Scientist: The target is a self-protective colicin-like immunity protein, and the site is a mostly helical surface with adjoining loops.

The target sequence is MSTITNGKLEDYAFLSNLYIDESYPKPLVCRAKAILDRLCLQLETNPPADLQEFYKRTHAATLEFNDLEEDFEEQGCEIDSTARENILSDLLTIAKAYGYPNADPEELISPREW

The starting nanobody is QVQLVETGGGLVQPGGSLRLSCTASGFTISNFTMNWVRQAPGKGLEWLSGIIGPEGFAYYADSVKGRFTISRDNAKNTLYLQMNSLQPDDTAVYFCAKGGFSLSSLLRSPKDKIYWGQGTQVTVSS

Computed backbone of the complex, before any changes:
């Protein structure tokens, strides 16, 4: 069980819009939340040296979301615009919380297939 | 049905200001990324600014950073672009768009529909 310690993320609920939407299966939303939790834990344990290293970390998370989209399709849904907006909004919040408030939103998720 | 209607364009002198409005119907603007994009005569589309998600993260192209401000009024379901220090190079048709978060995303977003308004003309002329 990973525990994020950044105080700026205390009480912050990742993917809250997906979690309350019945069209997204809860187990898949939980797996999606875990991707973001792991990203935060990685950032805490191995802080990036600069913005480019930070992007490498969000790119890795984005590739995990690419893989997860196949499981969404198996359940008859997809990472659609609502899901993409929530993922992006949460990544921007993470970027701000870990010292990158000027991260480019397109670059954060540039390797996405969603 | 989703509709976006831009207003507030017009003729302005160099150095002047305008505020564009984009009234949305058929959806709640605070739940989606909203953008301003322009097309100057004989040129392609240029993304100017976006406001992303319920948290309202605002982003700007370098060409307009410091001069333009994106905002929204959720009670009126209306997006705004405050444009200051206008120059002749700012002459264009200005569009609001629902979806995406930059021009690349708008063009590369194969699973989403991008909704556009009809545009409003801004002319900066001495």

How should I read the comparisons?

Colleague: Every structure and outcome is a computed prediction, untested by experiment. Numbering runs sequentially along each chain rather than by an antibody scheme. Each trial edits the best variant so far, the working design.

Scientist: The binder's Y59, in CDR2, rests on target P105. Is the Y59->S variant predicted to bind more strongly?

Colleague: No, it appears to bind more weakly. No reliable pose emerges, but serine is probably too small to cover the proline as a ring does.

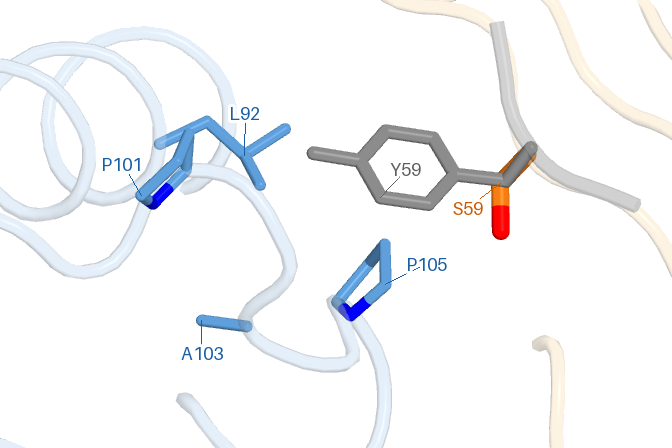
Y59->S is shown near target L92 and P105, with the old side chain gray, the new one orange and target residues blue. In every panel, a dashed line is a polar contact in that particular model; a bond that most other predictions lack is treated as absent in the text.

Scientist: In CDR1, T33 hydrogen-bonds to target E85. In CDR3, S105 grazes target E106 and R112, while D112 touches target S81, bonds to its backbone and salt-bridges target R84. Is T33->R with S105->N and D112->Y a predicted improvement?

Colleague: No, it's a step backward, and the pose is uncertain. Losing those polar pairings may matter, but no single edit can be blamed.

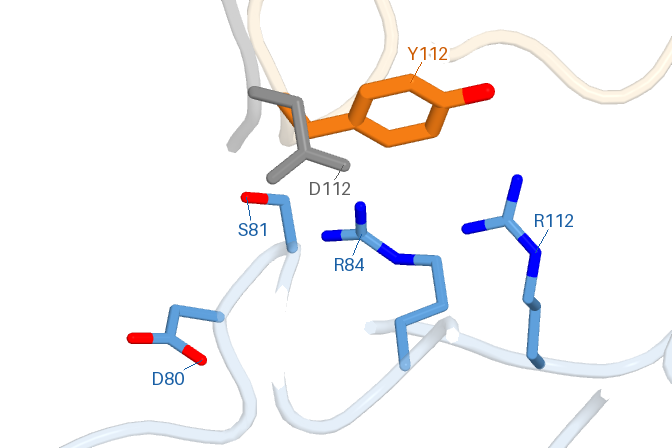
D112->Y is shown with target D80, S81, R84 and R112.

Scientist: CDR3's R108 salt-bridges target E106 and bonds to the backbone of target S110, close to target R112. Does R108->S improve modelled binding?

Colleague: Yes, and it joins the working design. Serine makes no lasting contact, so relieving repulsion between the arginines plausibly outweighs the lost bonds.

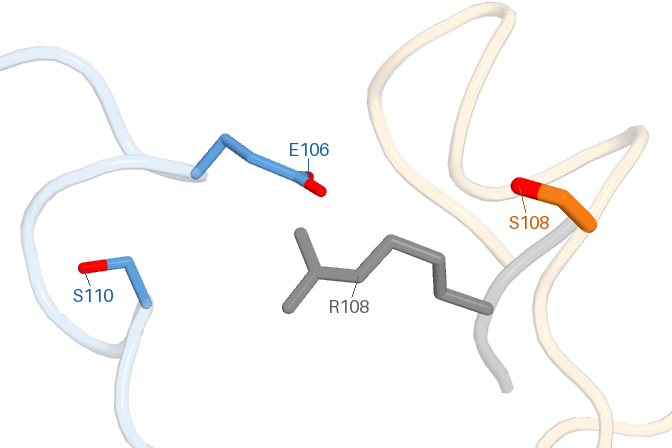
R108->S is shown with target E106 and S110.

Scientist: CDR3's F101 lies against target L88, P105, E106 and I109. Does F101->Y raise, lower or preserve predicted binding?

Colleague: It lowers it. Tyrosine leaves target P105, reaches R84 and R112, and hydrogen-bonds to E85, while binder N31 loses its bond to target N17. The new bond may not repay that rearrangement.

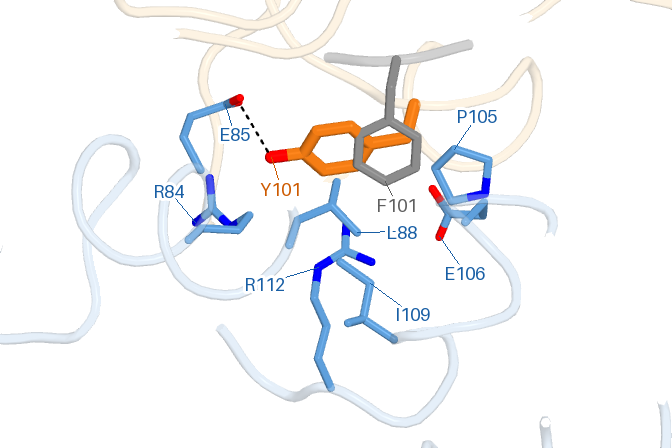
F101->Y is shown with target R84, E85, L88, P105 and I109.

Scientist: CDR3's S109 has no persistent target contact. With S109->H, would you expect a stronger or weaker binder?

Colleague: Much stronger, by prediction, so the edit is kept. Histidine lies against target R112 and hydrogen-bonds to its backbone, probably anchoring the loop where serine falls short. Binder F32 also gains contact with target S81, and binder D112 pairs with target R112, while binder F101 leaves target E106.

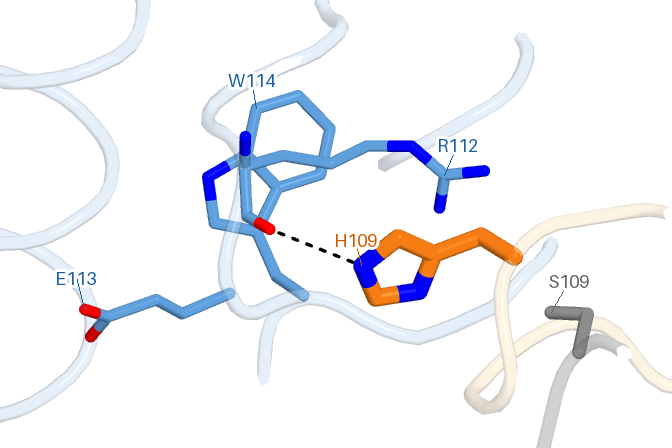
S109->H is shown with target R112, E113 and W114.

Scientist: In this working design, F101 no longer holds any steady target contact. Would F101->I be a predicted gain or loss?

Colleague: A large loss. Isoleucine meets target L88, P105, E106 and I109, and binder E55 engages target Y12, but binder H109 loses its bond to the target R112 backbone. That bond may be worth more than the added packing.

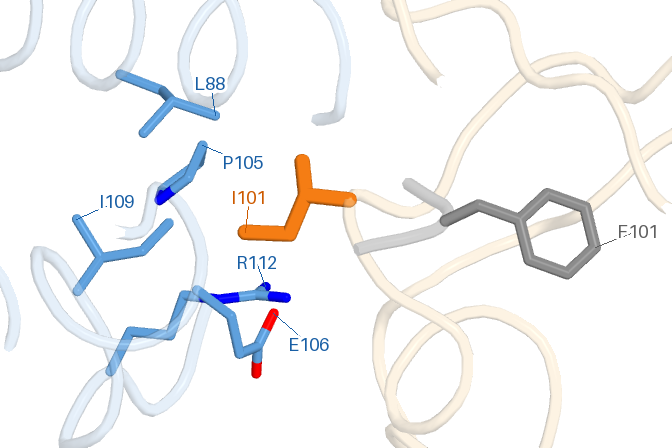
F101->I is shown with target L88, P105, E106 and I109.

Scientist: CDR1's N31 hydrogen-bonds to target N17. CDR2's I52 sits against target L88, L92 and P105, and binder Y59 shares that proline. Is the variant with N31->G, I52->F and Y59->F predicted to bind more strongly?

Colleague: No, it appears far weaker, with no dependable pose. Glycine cannot make the side-chain bond, and a ring at 52 may crowd the patch, but these effects aren't separated.

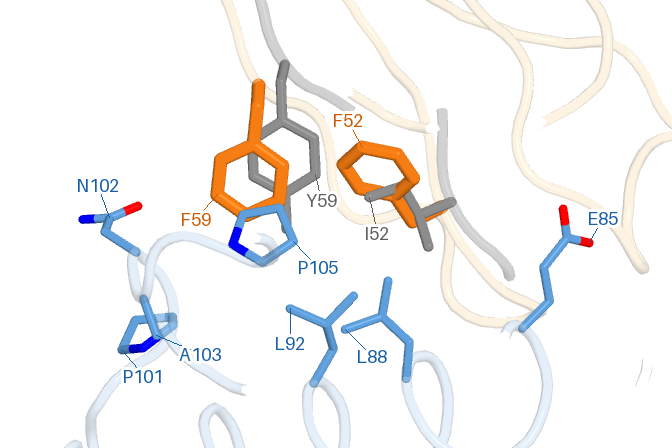
I52->F and Y59->F are shown with target L88, L92 and P105.

Scientist: CDR3's S104 only brushes target E106. Is S104->R a computed improvement over the working design?

Colleague: No, it's a big step backward. Arginine also just brushes E106 and forms no salt bridge, so the contacts don't explain the drop.

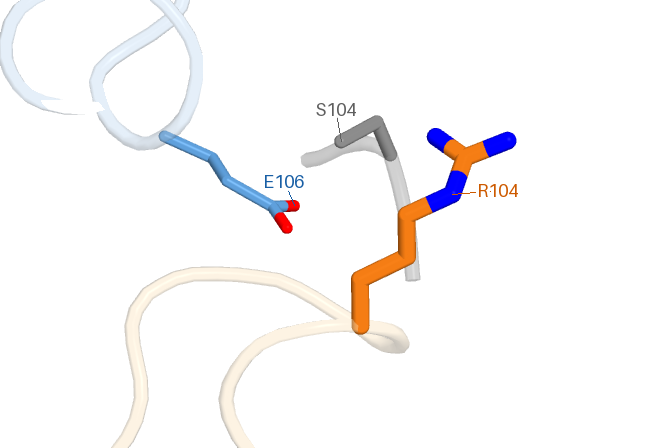
S104->R is shown near target E106, with the old binder laid onto the new pose.

Scientist: CDR3's L107 makes no stable contact with the target. Does L107->I represent an improvement in predicted binding?

Colleague: No, a large regression. Isoleucine makes none either. Branching nearer the backbone might disturb the loop, but the contacts offer no explanation.

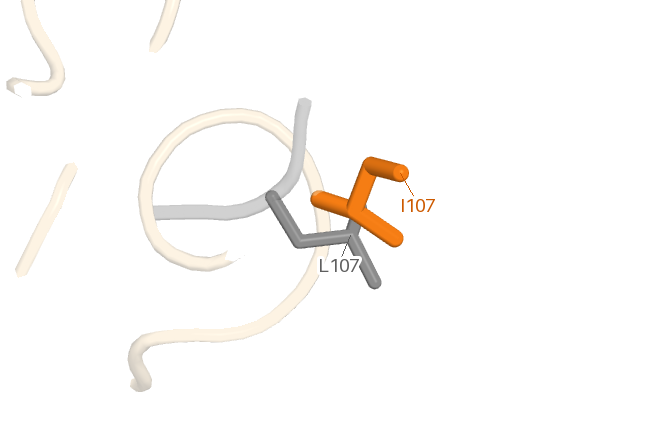
L107->I is shown with no target residue close enough to draw.

Scientist: CDR2's F57 leans on target L92 and K96. Does F57->S raise, lower or preserve modelled binding?

Colleague: It lowers it sharply. Serine hydrogen-bonds to target K96, and binder E55 picks up target S89 and L92. These apparently cannot replace a ring covering the leucine and the lysine's hydrocarbon stem.

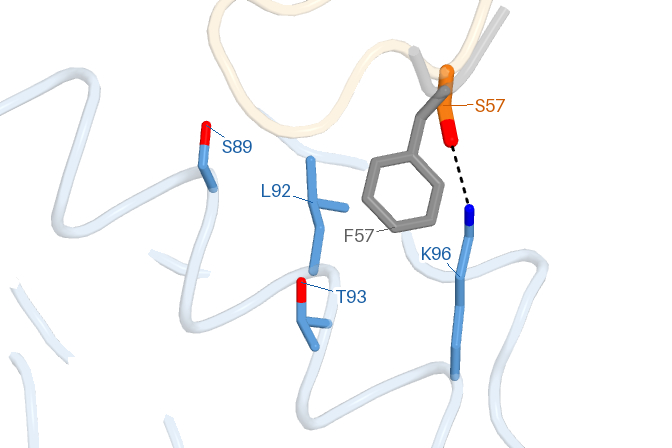
F57->S is shown with target S89, L92, T93 and K96.

Scientist: And if F57->H changes that same ring on target L92 and K96, is the expected binding stronger or weaker?

Colleague: Much weaker in the prediction. Histidine touches target S89, L92, T93 and K96, hydrogen-bonding to T93, K96 and the S89 backbone. Stripping water from a polar ring may cost more than those bonds return.

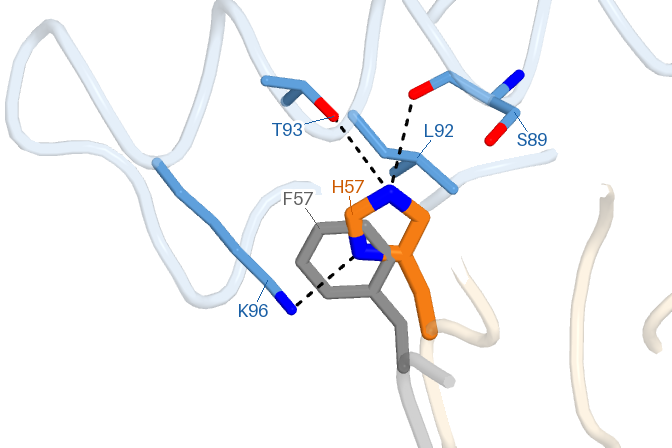
F57->H is shown with target S89, L92, T93 and K96.

Scientist: In CDR3, S105 and S108 skim target E106, and D112 salt-bridges target R112. Would S105->D, S108->N and D112->S together be a predicted gain or loss?

Colleague: A large loss. D105 salt-bridges target R84 and R112, binder S112 bonds to target R84, and N108 finds no steady partner. Despite some gains elsewhere, binder N31 loses target N17 and binder F32 loses target S81 and T82. The new pairings may pull CDR1 out of place, though no edit is isolated.

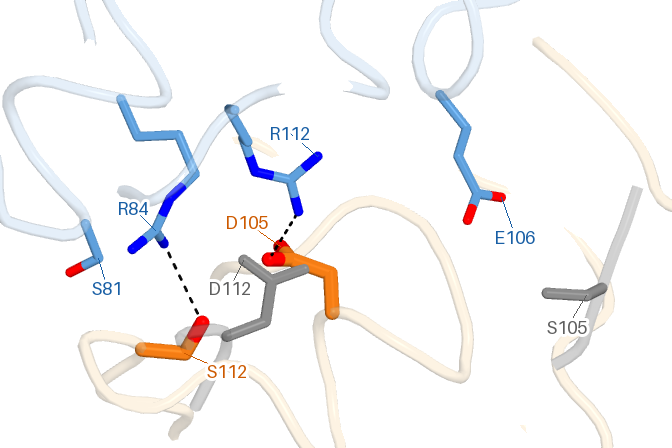
D112->S and S105->D are shown with target S81, R84, E106 and R112.

Scientist: Binder F101 and L107 lack steady contacts, and S104 hardly reaches target E106. Is the variant with F101->I, S104->R and L107->G predicted to bind more strongly?

Colleague: Yes, it appears stronger, and all three enter the working design. I101 nestles against target R84, L88 and E106, binder R104 salt-bridges target D104, and G107 has no lasting contact. The first two edits each fare badly alone, so context matters. Glycine may let the loop bend to seat them, but it is never tried by itself.

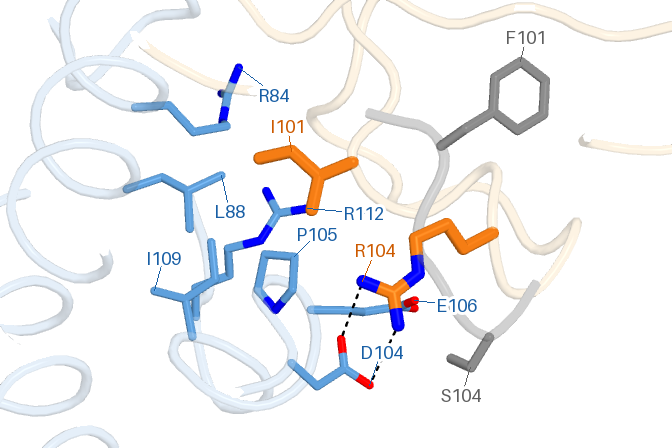
F101->I and S104->R are shown with target R84, L88, D104 and E106.

Scientist: Binder T33 bonds to target E85 through backbone and side chain, I101 touches target R84, L88 and E106, and H109 holds target R112. Is T33->S with I101->L and H109->G a predicted improvement?

Colleague: No, it's a long step backward, despite new contacts elsewhere in CDR3. Serine keeps the bonds to target E85, but leucine misses E106 and glycine scarcely reaches R112. Losing the histidine anchor is a plausible cause, though the other edits may contribute.

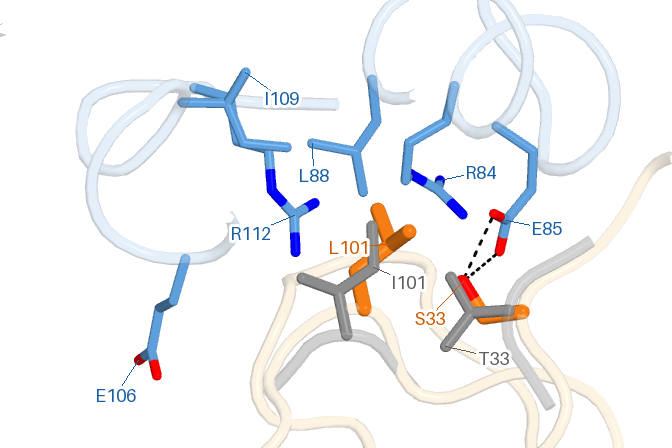
I101->L and T33->S are shown with target R84, E85, L88 and E106.

Scientist: CDR3's G99 makes only glancing contact with target E85. Does G99->R improve computed binding?

Colleague: No, a large regression. Arginine forms no salt bridge with E85. Binder I101 and L103 gain contacts while F57 loses target K96, suggesting that the added bulk shifts the fit.

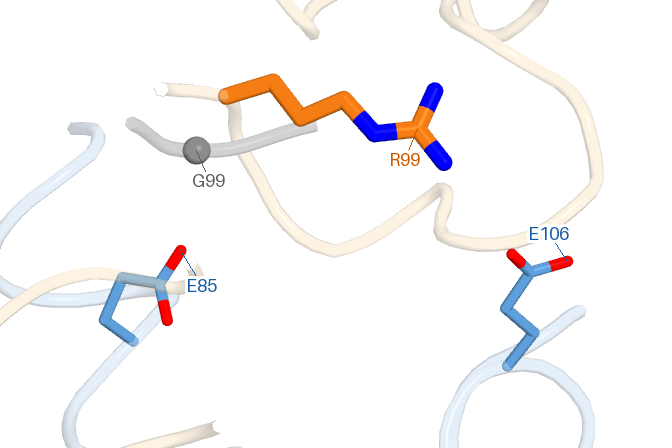
G99->R is shown with target E85 and E106.

Scientist: In the working design, F57 still covers target L92 and K96. Does F57->V raise, lower or preserve predicted binding?

Colleague: It lowers it greatly. Valine holds no steady contact, so being nonpolar seems insufficient without the ring's reach.

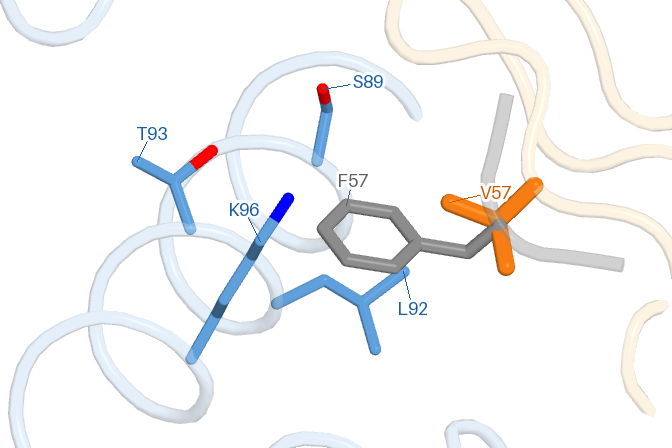
F57->V is shown with target S89, L92, T93 and K96.

Scientist: Which design ranks best overall?

Colleague: The one carrying F101->I, S104->R, L107->G, R108->S and S109->H. It is predicted to bind far better than the start, with a confidently modelled interface.

Its sequence is QVQLVETGGGLVQPGGSLRLSCTASGFTISNFTMNWVRQAPGKGLEWLSGIIGPEGFAYYADSVKGRFTISRDNAKNTLYLQMNSLQPDDTAVYFCAKGGISLRSLGSHPKDKIYWGQGTQVTVSS

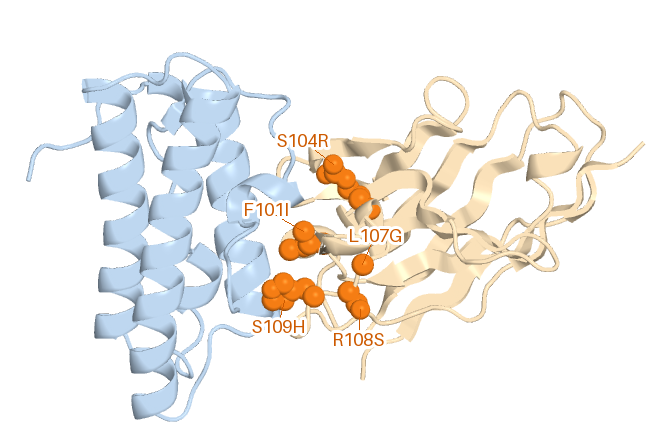
The whole final complex is shown with the target pale blue, the binder pale orange and side chains that differ from the start as orange spheres.

Scientist: What does this target want from a binder?

Colleague: The predictions favor nonpolar cover from CDR2: I52 over target L88, L92 and P105, Y59 on that proline, and F57 across target L92 and K96. In CDR1, the favored design keeps hydrogen bonds from N31 to target N17 and from T33 to target E85, with F32 against target S81, T82 and E85.

In CDR3, they favor H109 and acidic D112 holding target R112, and serine over arginine at 108. Branched, nonpolar I101 and a positive R104 facing target D104 are favored only in the combination that includes G107.

They argue against small or polar replacements at binder position 57, serine at 59, arginine at 99, tyrosine at 101 and isoleucine at 107. They also discourage adding hydrogen bonds or salt bridges at the expense of the F57 packing or the CDR1 contacts.